Mutations in a minibinder against catechol 2,3-dioxygenase

The binder covered a surface of catechol 2,3-dioxygenase from Actinomycetota made of two helices and the strands beside them. The helices offered small alanines among charged side chains, and the strands offered an exposed backbone edge with hydrophobic and basic residues. All structures and binding changes described here were computed, and none was measured at the bench.

Target sequence: MRNLDGAHMRLARPTRDMDAAVRFWVDGLGMTLQGRKLEDGAPYAELAFVGWPEAAWHLEIVKDAVVSPNPTEEDLLVLYLAGPIDEALIGRIKAAGGAAVEARNPYWNEHGVTVEDPDGYRLVLSTRDWS

Starting sequence of the 89-residue binder: MLSLEEAKDKLLKFLEELKDGTLSLVVERKNGKKYEITVFAAEEDDYARISVYKADSDGFYVPYFAEDDLNKEEAKEVLKKAVEKIKEE

Structure prediction before any mutation:
Amino acid sequence: MRNLDGAHMRLARPTRDMDAAVRFWVDGLGMTLQGRKLEDGAPYAELAFVGWPEAAWHLEIVKDAVVSPNPTEEDLLVLYLAGPIDEALIGRIKAAGGAAVEARNPYWNEHGVTVEDPDGYRLVLSTRDWS
Amino acid sequence: MLSLEEAKDKLLKFLEELKDGTLSLVVERKNGKKYEITVFAAEEDDYARISVYKADSDGFYVPYFAEDDLNKEEAKEVLKKAVEKIKEE
């Protein structure tokens, strides 16, 4: 068993539209689509795994007939980039169906850009360094 | 299900128009192997990505080929090369 502080993290989230979600996280943000199940056979949900191959974490996106996304403005995923946000990245996120939004906490507006995916889940691209 | 040539033609047409968005098409080869071919385009930056995923025995499409940071003309050539790579399997 790995130590908990060295474990690989999975964050699982429902989606209303798998194609839109994958477009945002993969084509917009630049994650790798690590695997996707396209068939919706009962009793299975559609699944996608997105992330960066070298990262100790990834997202599981699930389209399920019964469970819908219900994020709050404070359900945040934050990426600390230790530098300015590339405008070309924001442009690609928008082209992929994302939206830049005002964060509820002004701290995130002062230190980054907040974007929403098609299901309303918020991603903060922070200019701060985590250390 | 589309033939590989039908998918190539549709994806080339999508690239020629170069509007924001994604077009993904699934093809099945005569040998039973299945691929998803995806083209993403961002018009303002003249940016495209070509991605191919191959179905495994559990039905998951996993990375097979990808090139990003392509302009329109580069993306057309990469798409043609990706289709030829699929044909050689």

The binder's first three strands and nearby loops faced the helices, with Phe40 against target Asp27, Ala95 and Ala96. Its fourth strand, including Phe60, Tyr61 and Pro63, ran along target Gln34 to Leu38. Each mutant was made from and compared with the parent, the best design up to that point.

The Ser57 to Lys form of the binder was predicted to grip the target about as tightly as the parent. Neither side chain at this loop position made steady contact. The salt bridge from binder Arg49 to target Asp27 disappeared without evident cost.

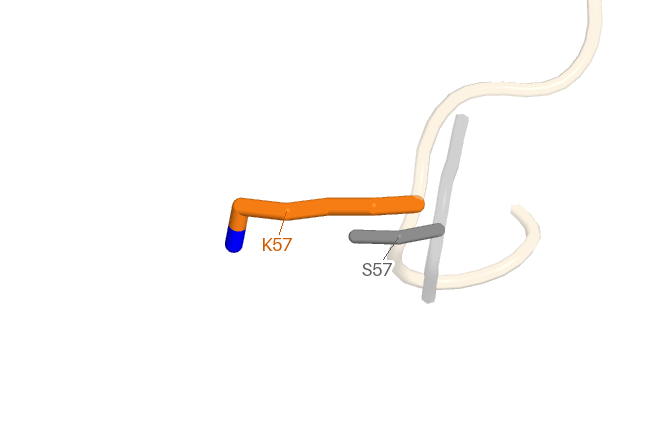
Ser57 to Lys, with the old side chain gray and the new one orange; target residues, blue in these close-ups, are too distant to appear here. Dashes in these pictures mark polar contacts in a single prediction; the discussion ignores those that don't recur across predictions.

Gly59 to Glu, in the fourth strand, was predicted to make binding much weaker. The glycine had grazed target Arg36, Lys37 and Leu38, whereas the mutant could not be placed reliably on the target. There may have been no room for a side chain, even one complementary to the nearby positive charges.

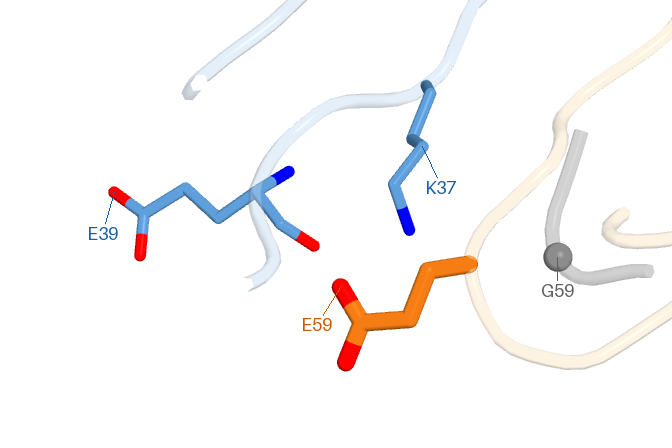
Gly59 to Glu, with target Lys37 and Glu39.

Asp20 to Phe together with Tyr61 to Trp strongly disfavored binding in the model. Loop residue Asp20 had rested on target Ala95, while Tyr61 had shared a backbone hydrogen bond with target Arg36 and lain against Leu38. No dependable binding arrangement emerged, and either larger side chain could have been responsible.

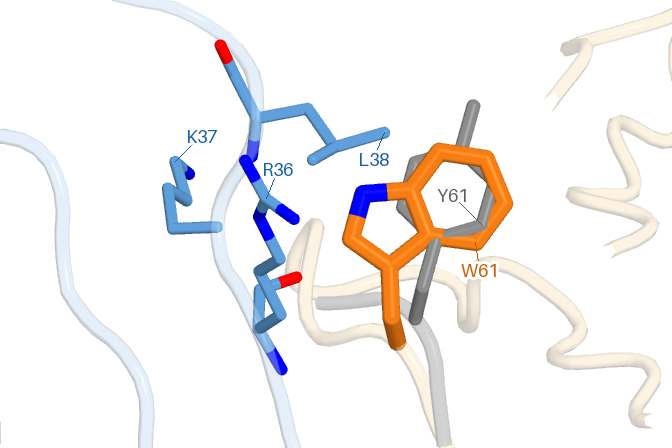
Tyr61 to Trp, laid onto the parent's pose, with target Arg36, Lys37 and Leu38.

The mutant carrying Leu18 to Phe and Glu36 to Leu was predicted to hold the target much more tightly, and became the parent. The contacts did not explain this. Loop position 18 had no steady contact before or after, and position 36, in the second strand, only brushed target Arg36 and Leu38 in both designs. Binder Arg49 lost its salt bridge to target Asp27 here too.

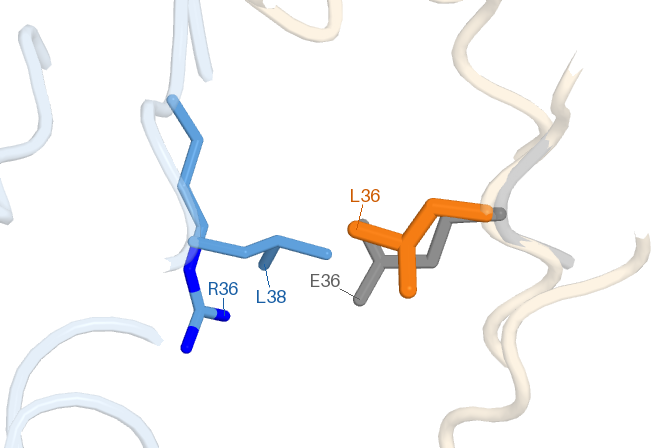
Glu36 to Leu, with target Arg36 and Leu38.

By prediction, Phe40 to Asn in the second strand would make binding far weaker. Asparagine still touched target Asp27 but lost Ala95 and Ala96. A short, polar side chain probably could not cover the alanine methyl groups as the ring had.

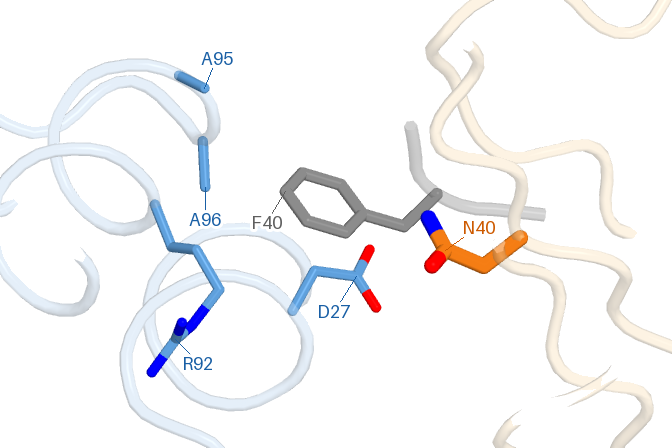
Phe40 to Asn, with target Asp27, Arg92, Ala95 and Ala96.

Thr38 to Ser with Phe60 to Trp favored binding in the model, and both were carried forward. Position 38, in the second strand, gave up a marginal contact with target Asp27. Tryptophan kept the phenylalanine's contacts with target Arg36, Lys37, Leu47 and Phe49, and exchanged Tyr44 for Gly35. The broader ring may have filled this site better, although neither mutation was tested alone.

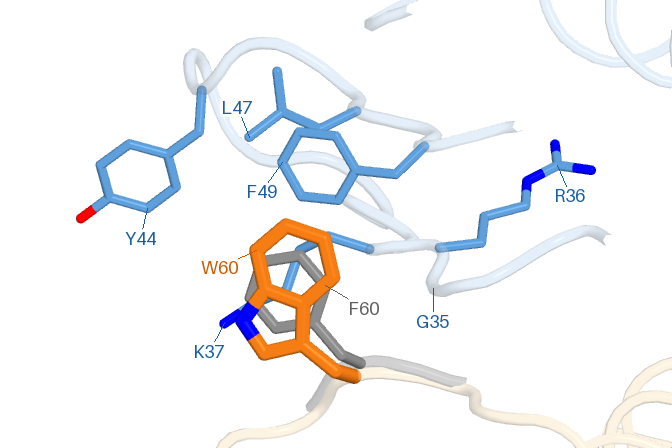
Phe60 to Trp, with target Gly35, Arg36, Lys37, Tyr44, Leu47 and Phe49.

The form with Phe40 to Leu and Tyr47 to Phe was expected to bind far less tightly. Leucine retained target Asp27, Ala95 and Ala96, and position 47, in the third strand, still leaned on target Arg92. Binder Thr22 lost its hydrogen bond to target Asp27, while binder Ser38 and Arg49 gained bonds to that residue. These shifts did not clearly account for so large a drop.

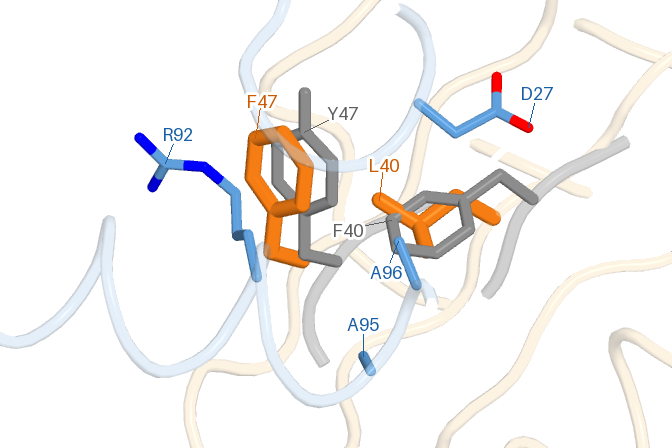
Phe40 to Leu and Tyr47 to Phe, with target Asp27, Arg92, Ala95 and Ala96.

According to the prediction, Asp20 to Asn plus Asp58 to Asn would leave binding about the same. These loop residues kept, respectively, their packing on target Ala95 and their backbone hydrogen bond to target Lys37. Neither contact appeared to need a negative charge.

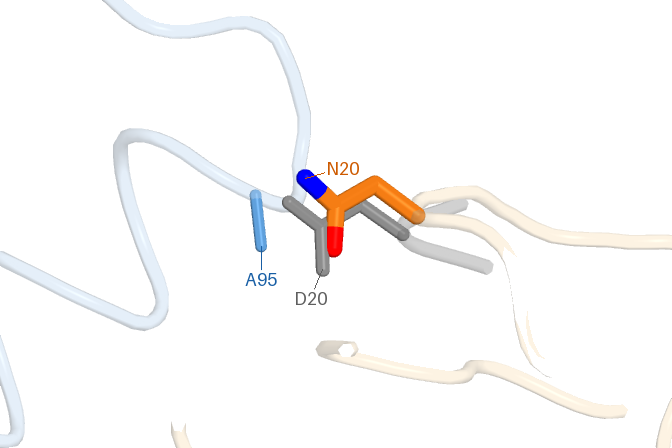
Asp20 to Asn, with target Ala95.

Tyr61 to Ser with Pro63 to Lys, both in the fourth strand, weighed heavily against predicted binding. Serine kept the backbone bond to target Arg36 and the contact with Leu38, and added a hydrogen bond to the Arg36 backbone. Binder Gly59 also paired with the target Leu38 backbone. Lysine, however, lost the proline's contact with target Gln34. The added bonds apparently did not make up for replacing the two rings.

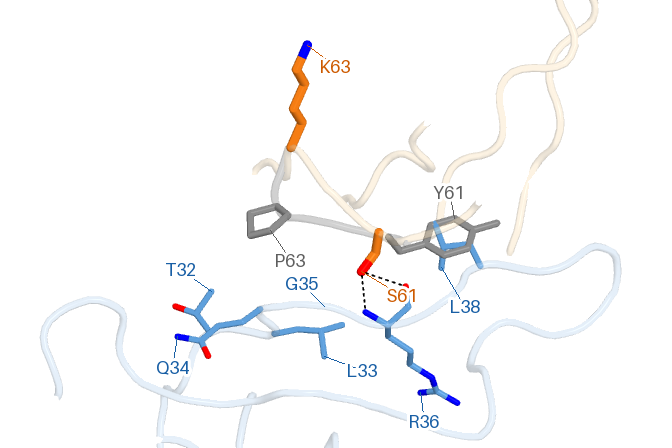
Tyr61 to Ser and Pro63 to Lys, with target Thr32 through Arg36 and Leu38.

The Tyr47 to Asp, Tyr61 to Phe mutant had a weaker predicted hold on the target. Aspartate replaced packing on target Arg92 with a salt bridge, while phenylalanine preserved the contacts with target Arg36 and Leu38. An exposed charge pair may be worth little against the cost of shedding water, but the missing hydroxyl at 61 could also have mattered.

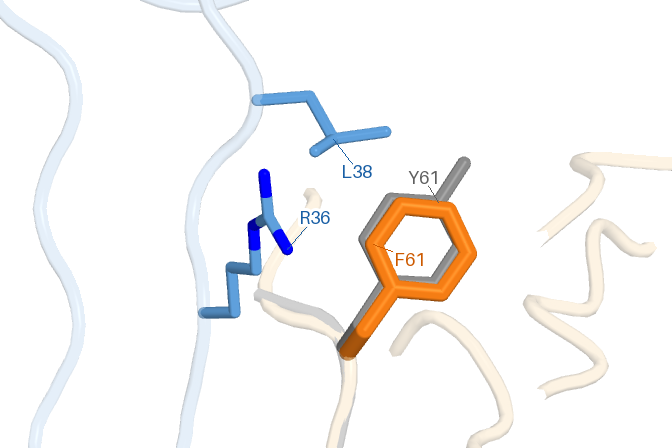
Tyr61 to Phe, with target Arg36 and Leu38.

As computed, Tyr47 to Gln with Arg49 to Lys, both in the third strand, would make little difference to binding. Glutamine only skimmed target Arg92. Lysine lost the arginine's hydrogen bond to the target Val26 backbone and sat near the like-charged Arg92. Binder Asp68 and Asp69 formed salt bridges with that arginine and Phe40 packed against it, perhaps compensating.

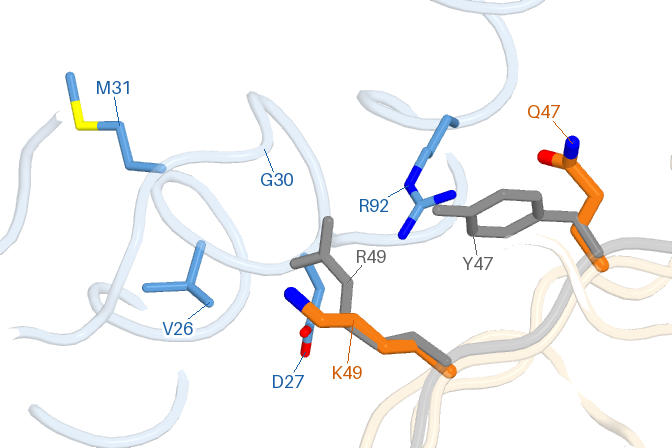
Tyr47 to Gln and Arg49 to Lys, with target Val26, Asp27, Gly30, Met31 and Arg92.

Tyr53 to Val, in the third strand, combined with Pro63 to Gln sharply disfavored modelled binding. Valine still met target Leu33, but glutamine left Gln34 and only grazed Thr32 and Leu33. Binder Arg49 also lost its bond to target Val26. As with lysine, a flexible side chain may have been a poor substitute for proline, though the smaller residue at 53 could share the blame.

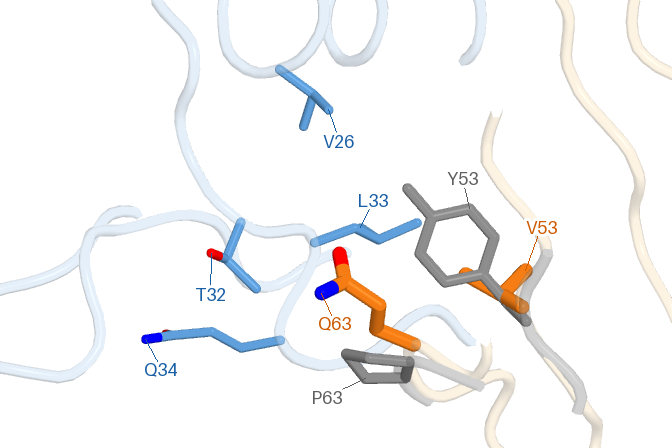
Tyr53 to Val and Pro63 to Gln, with target Val26, Thr32, Leu33 and Gln34.

The Asp45 to Tyr form was predicted to bind about as well as the parent. The loop aspartate had sat at the fringe of target Ala88, Gly91 and Arg92. Tyrosine settled onto Ala88 and Gly91, but the added packing brought no clear benefit.

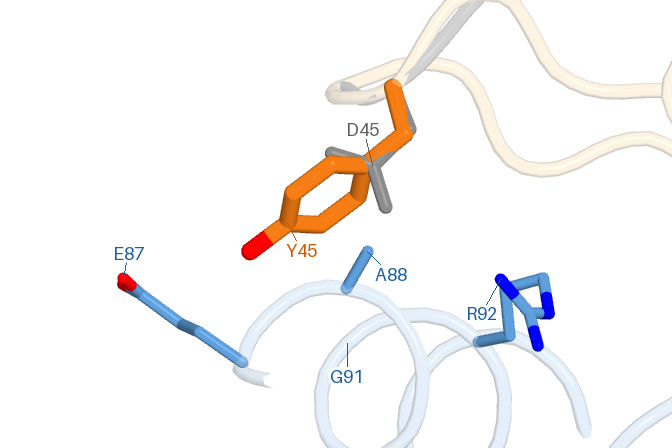
Asp45 to Tyr, with target Glu87, Ala88, Gly91 and Arg92.

On the model's estimate, Gly21 to Met with Trp60 to Asn would weaken binding greatly. Position 21, in the first strand, lost its faint contacts with target Arg23 and Ala95. Asparagine only brushed target Arg36 and Lys37, abandoning Gly35, Leu47 and Phe49. Uncovering that hydrophobic site was the likelier cause, though it was not isolated.

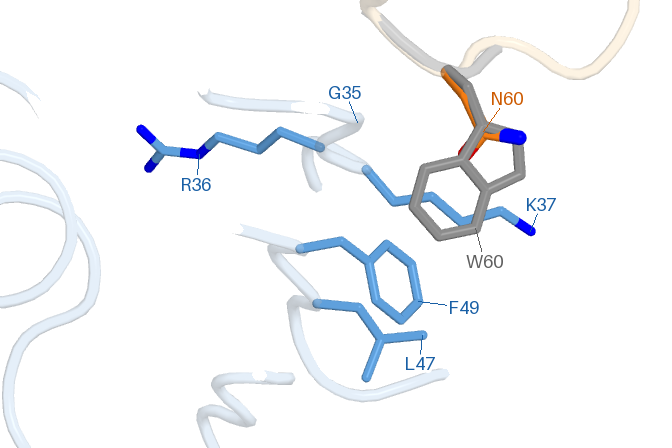
Trp60 to Asn, with target Gly35, Arg36, Lys37, Leu47 and Phe49.

Asp45 to Leu, at the edge of the binding region, favored predicted binding and was kept in the parent. Leucine packed against target Gly91 and Arg92, which aspartate had hardly reached. It plausibly suited the flat helix surface at the glycine and the arginine's aliphatic stem, where tyrosine had not packed.

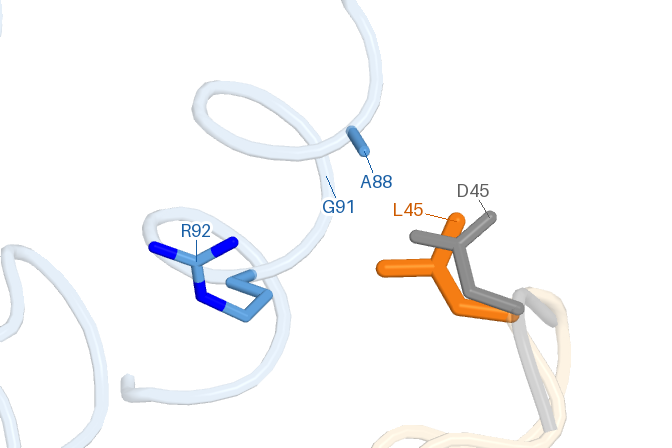
Asp45 to Leu, with target Ala88, Gly91 and Arg92.

The Tyr61 to Asp form had a much looser computed grip. The backbone bond to target Arg36 survived, but packing on Leu38 was lost. Backbone pairing alone thus seemed insufficient, and a carboxylate was probably a poor neighbor for leucine.

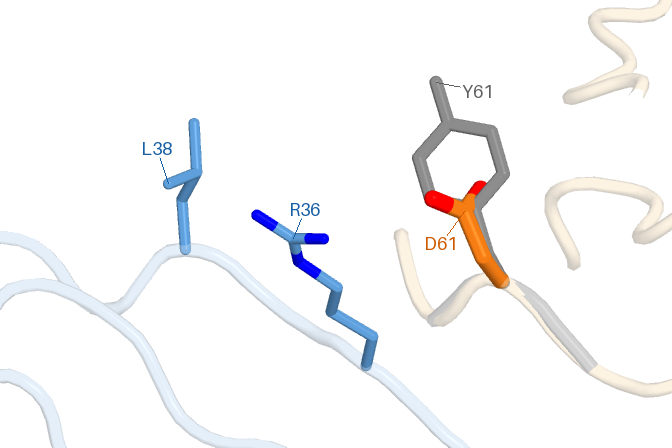
Tyr61 to Asp, with target Arg36 and Leu38.

Asp20 to Val with Pro63 to Ala would, on this prediction, make binding far weaker. Valine stayed on target Ala95, while alanine lost Gln34 and made only slight contact with Leu33. Binder Arg49 lost its bond to target Val26. All the proline replacements shared the loss of Gln34 packing, although each came with a second mutation.

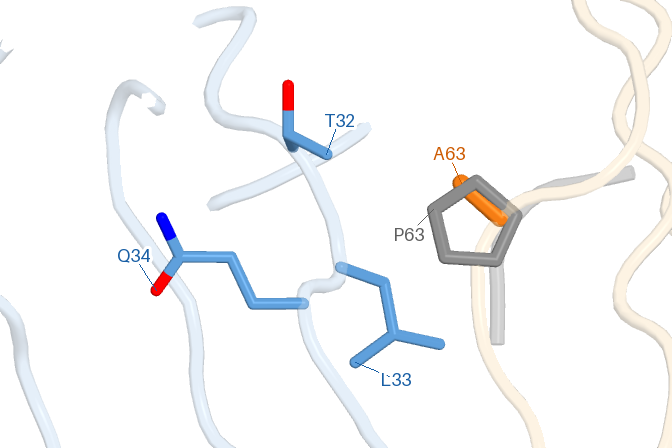
Pro63 to Ala, with target Thr32, Leu33 and Gln34.

Asp20 to Gln with Leu45 to Val disfavored binding in the calculation. Position 20 still met target Ala95, and position 45 still met Gly91 and Arg92. Binder Phe40 gained target Arg92, while binder Arg49 lost its bond to target Val26. The shorter valine may have fitted less snugly, but the contacts did not settle the cause.

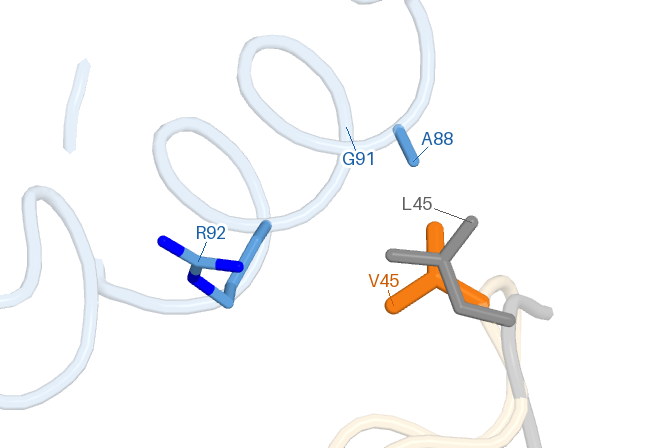
Leu45 to Val, with target Ala88, Gly91 and Arg92.

The form carrying Phe40 to Val and Ala42 to Ser, both in the second strand, was predicted to grip much less tightly. Valine lost target Ala95 and Ala96 and lay on Arg23 and Asp27, while serine skimmed Arg23 as well as the Ala95 that alanine had grazed. Binder Asp20 and Thr22 lost their contacts, and Tyr47 picked up target Asp27. The binder seemed to have shifted on the helices without the ring.

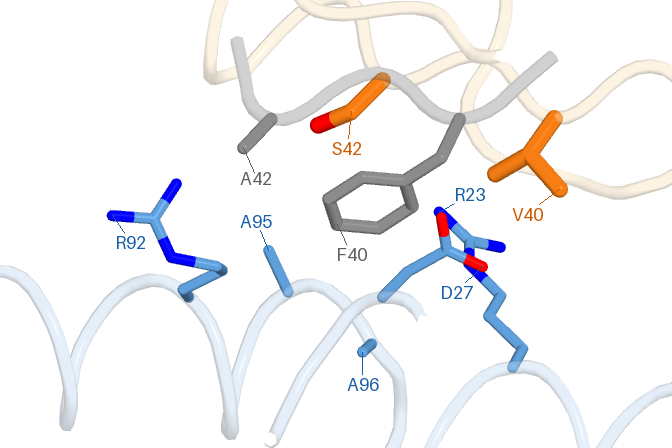
Phe40 to Val and Ala42 to Ser, with target Arg23, Asp27, Arg92, Ala95 and Ala96.

The best design carried Leu18 to Phe, Glu36 to Leu, Thr38 to Ser, Asp45 to Leu and Phe60 to Trp. It had a confidently modelled interface and far better predicted binding than the start.

Final sequence: MLSLEEAKDKLLKFLEEFKDGTLSLVVERKNGKKYLISVFAAEELDYARISVYKADSDGWYVPYFAEDDLNKEEAKEVLKKAVEKIKEE

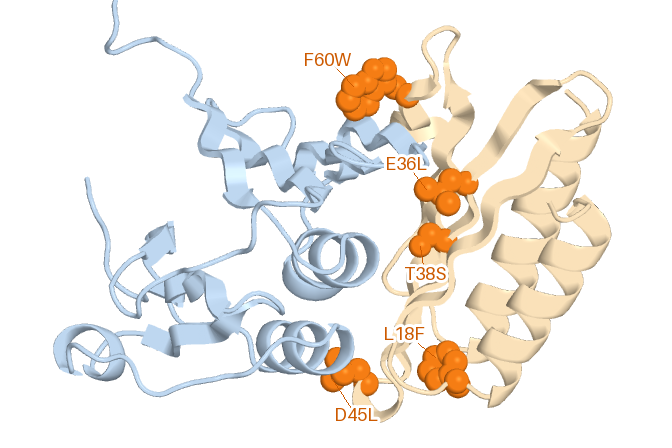
The final complex, with the target pale blue, the binder pale orange and the side chains that differ from the start as orange spheres.

On the target's helices, the predictions favored phenylalanine at binder position 40, spanning Asp27, Ala95 and Ala96, and leucine at 45, against Gly91 and Arg92. Binder Thr22 and Arg49 supplied polar contacts to target Asp27, although the salt bridge appeared dispensable. Along the target's strands, they favored a large aromatic at 60 over Leu47 and Phe49, tyrosine at 61 pairing with the Arg36 backbone and covering Leu38, and proline at 63 against Gln34. Phe18 and Leu36 were worth keeping as a pair, for reasons the contacts left open. The predictions argued against glutamate in place of Gly59, smaller or polar residues at 40, 60 and 61, and giving up close packing for extra hydrogen bonds or charge pairs.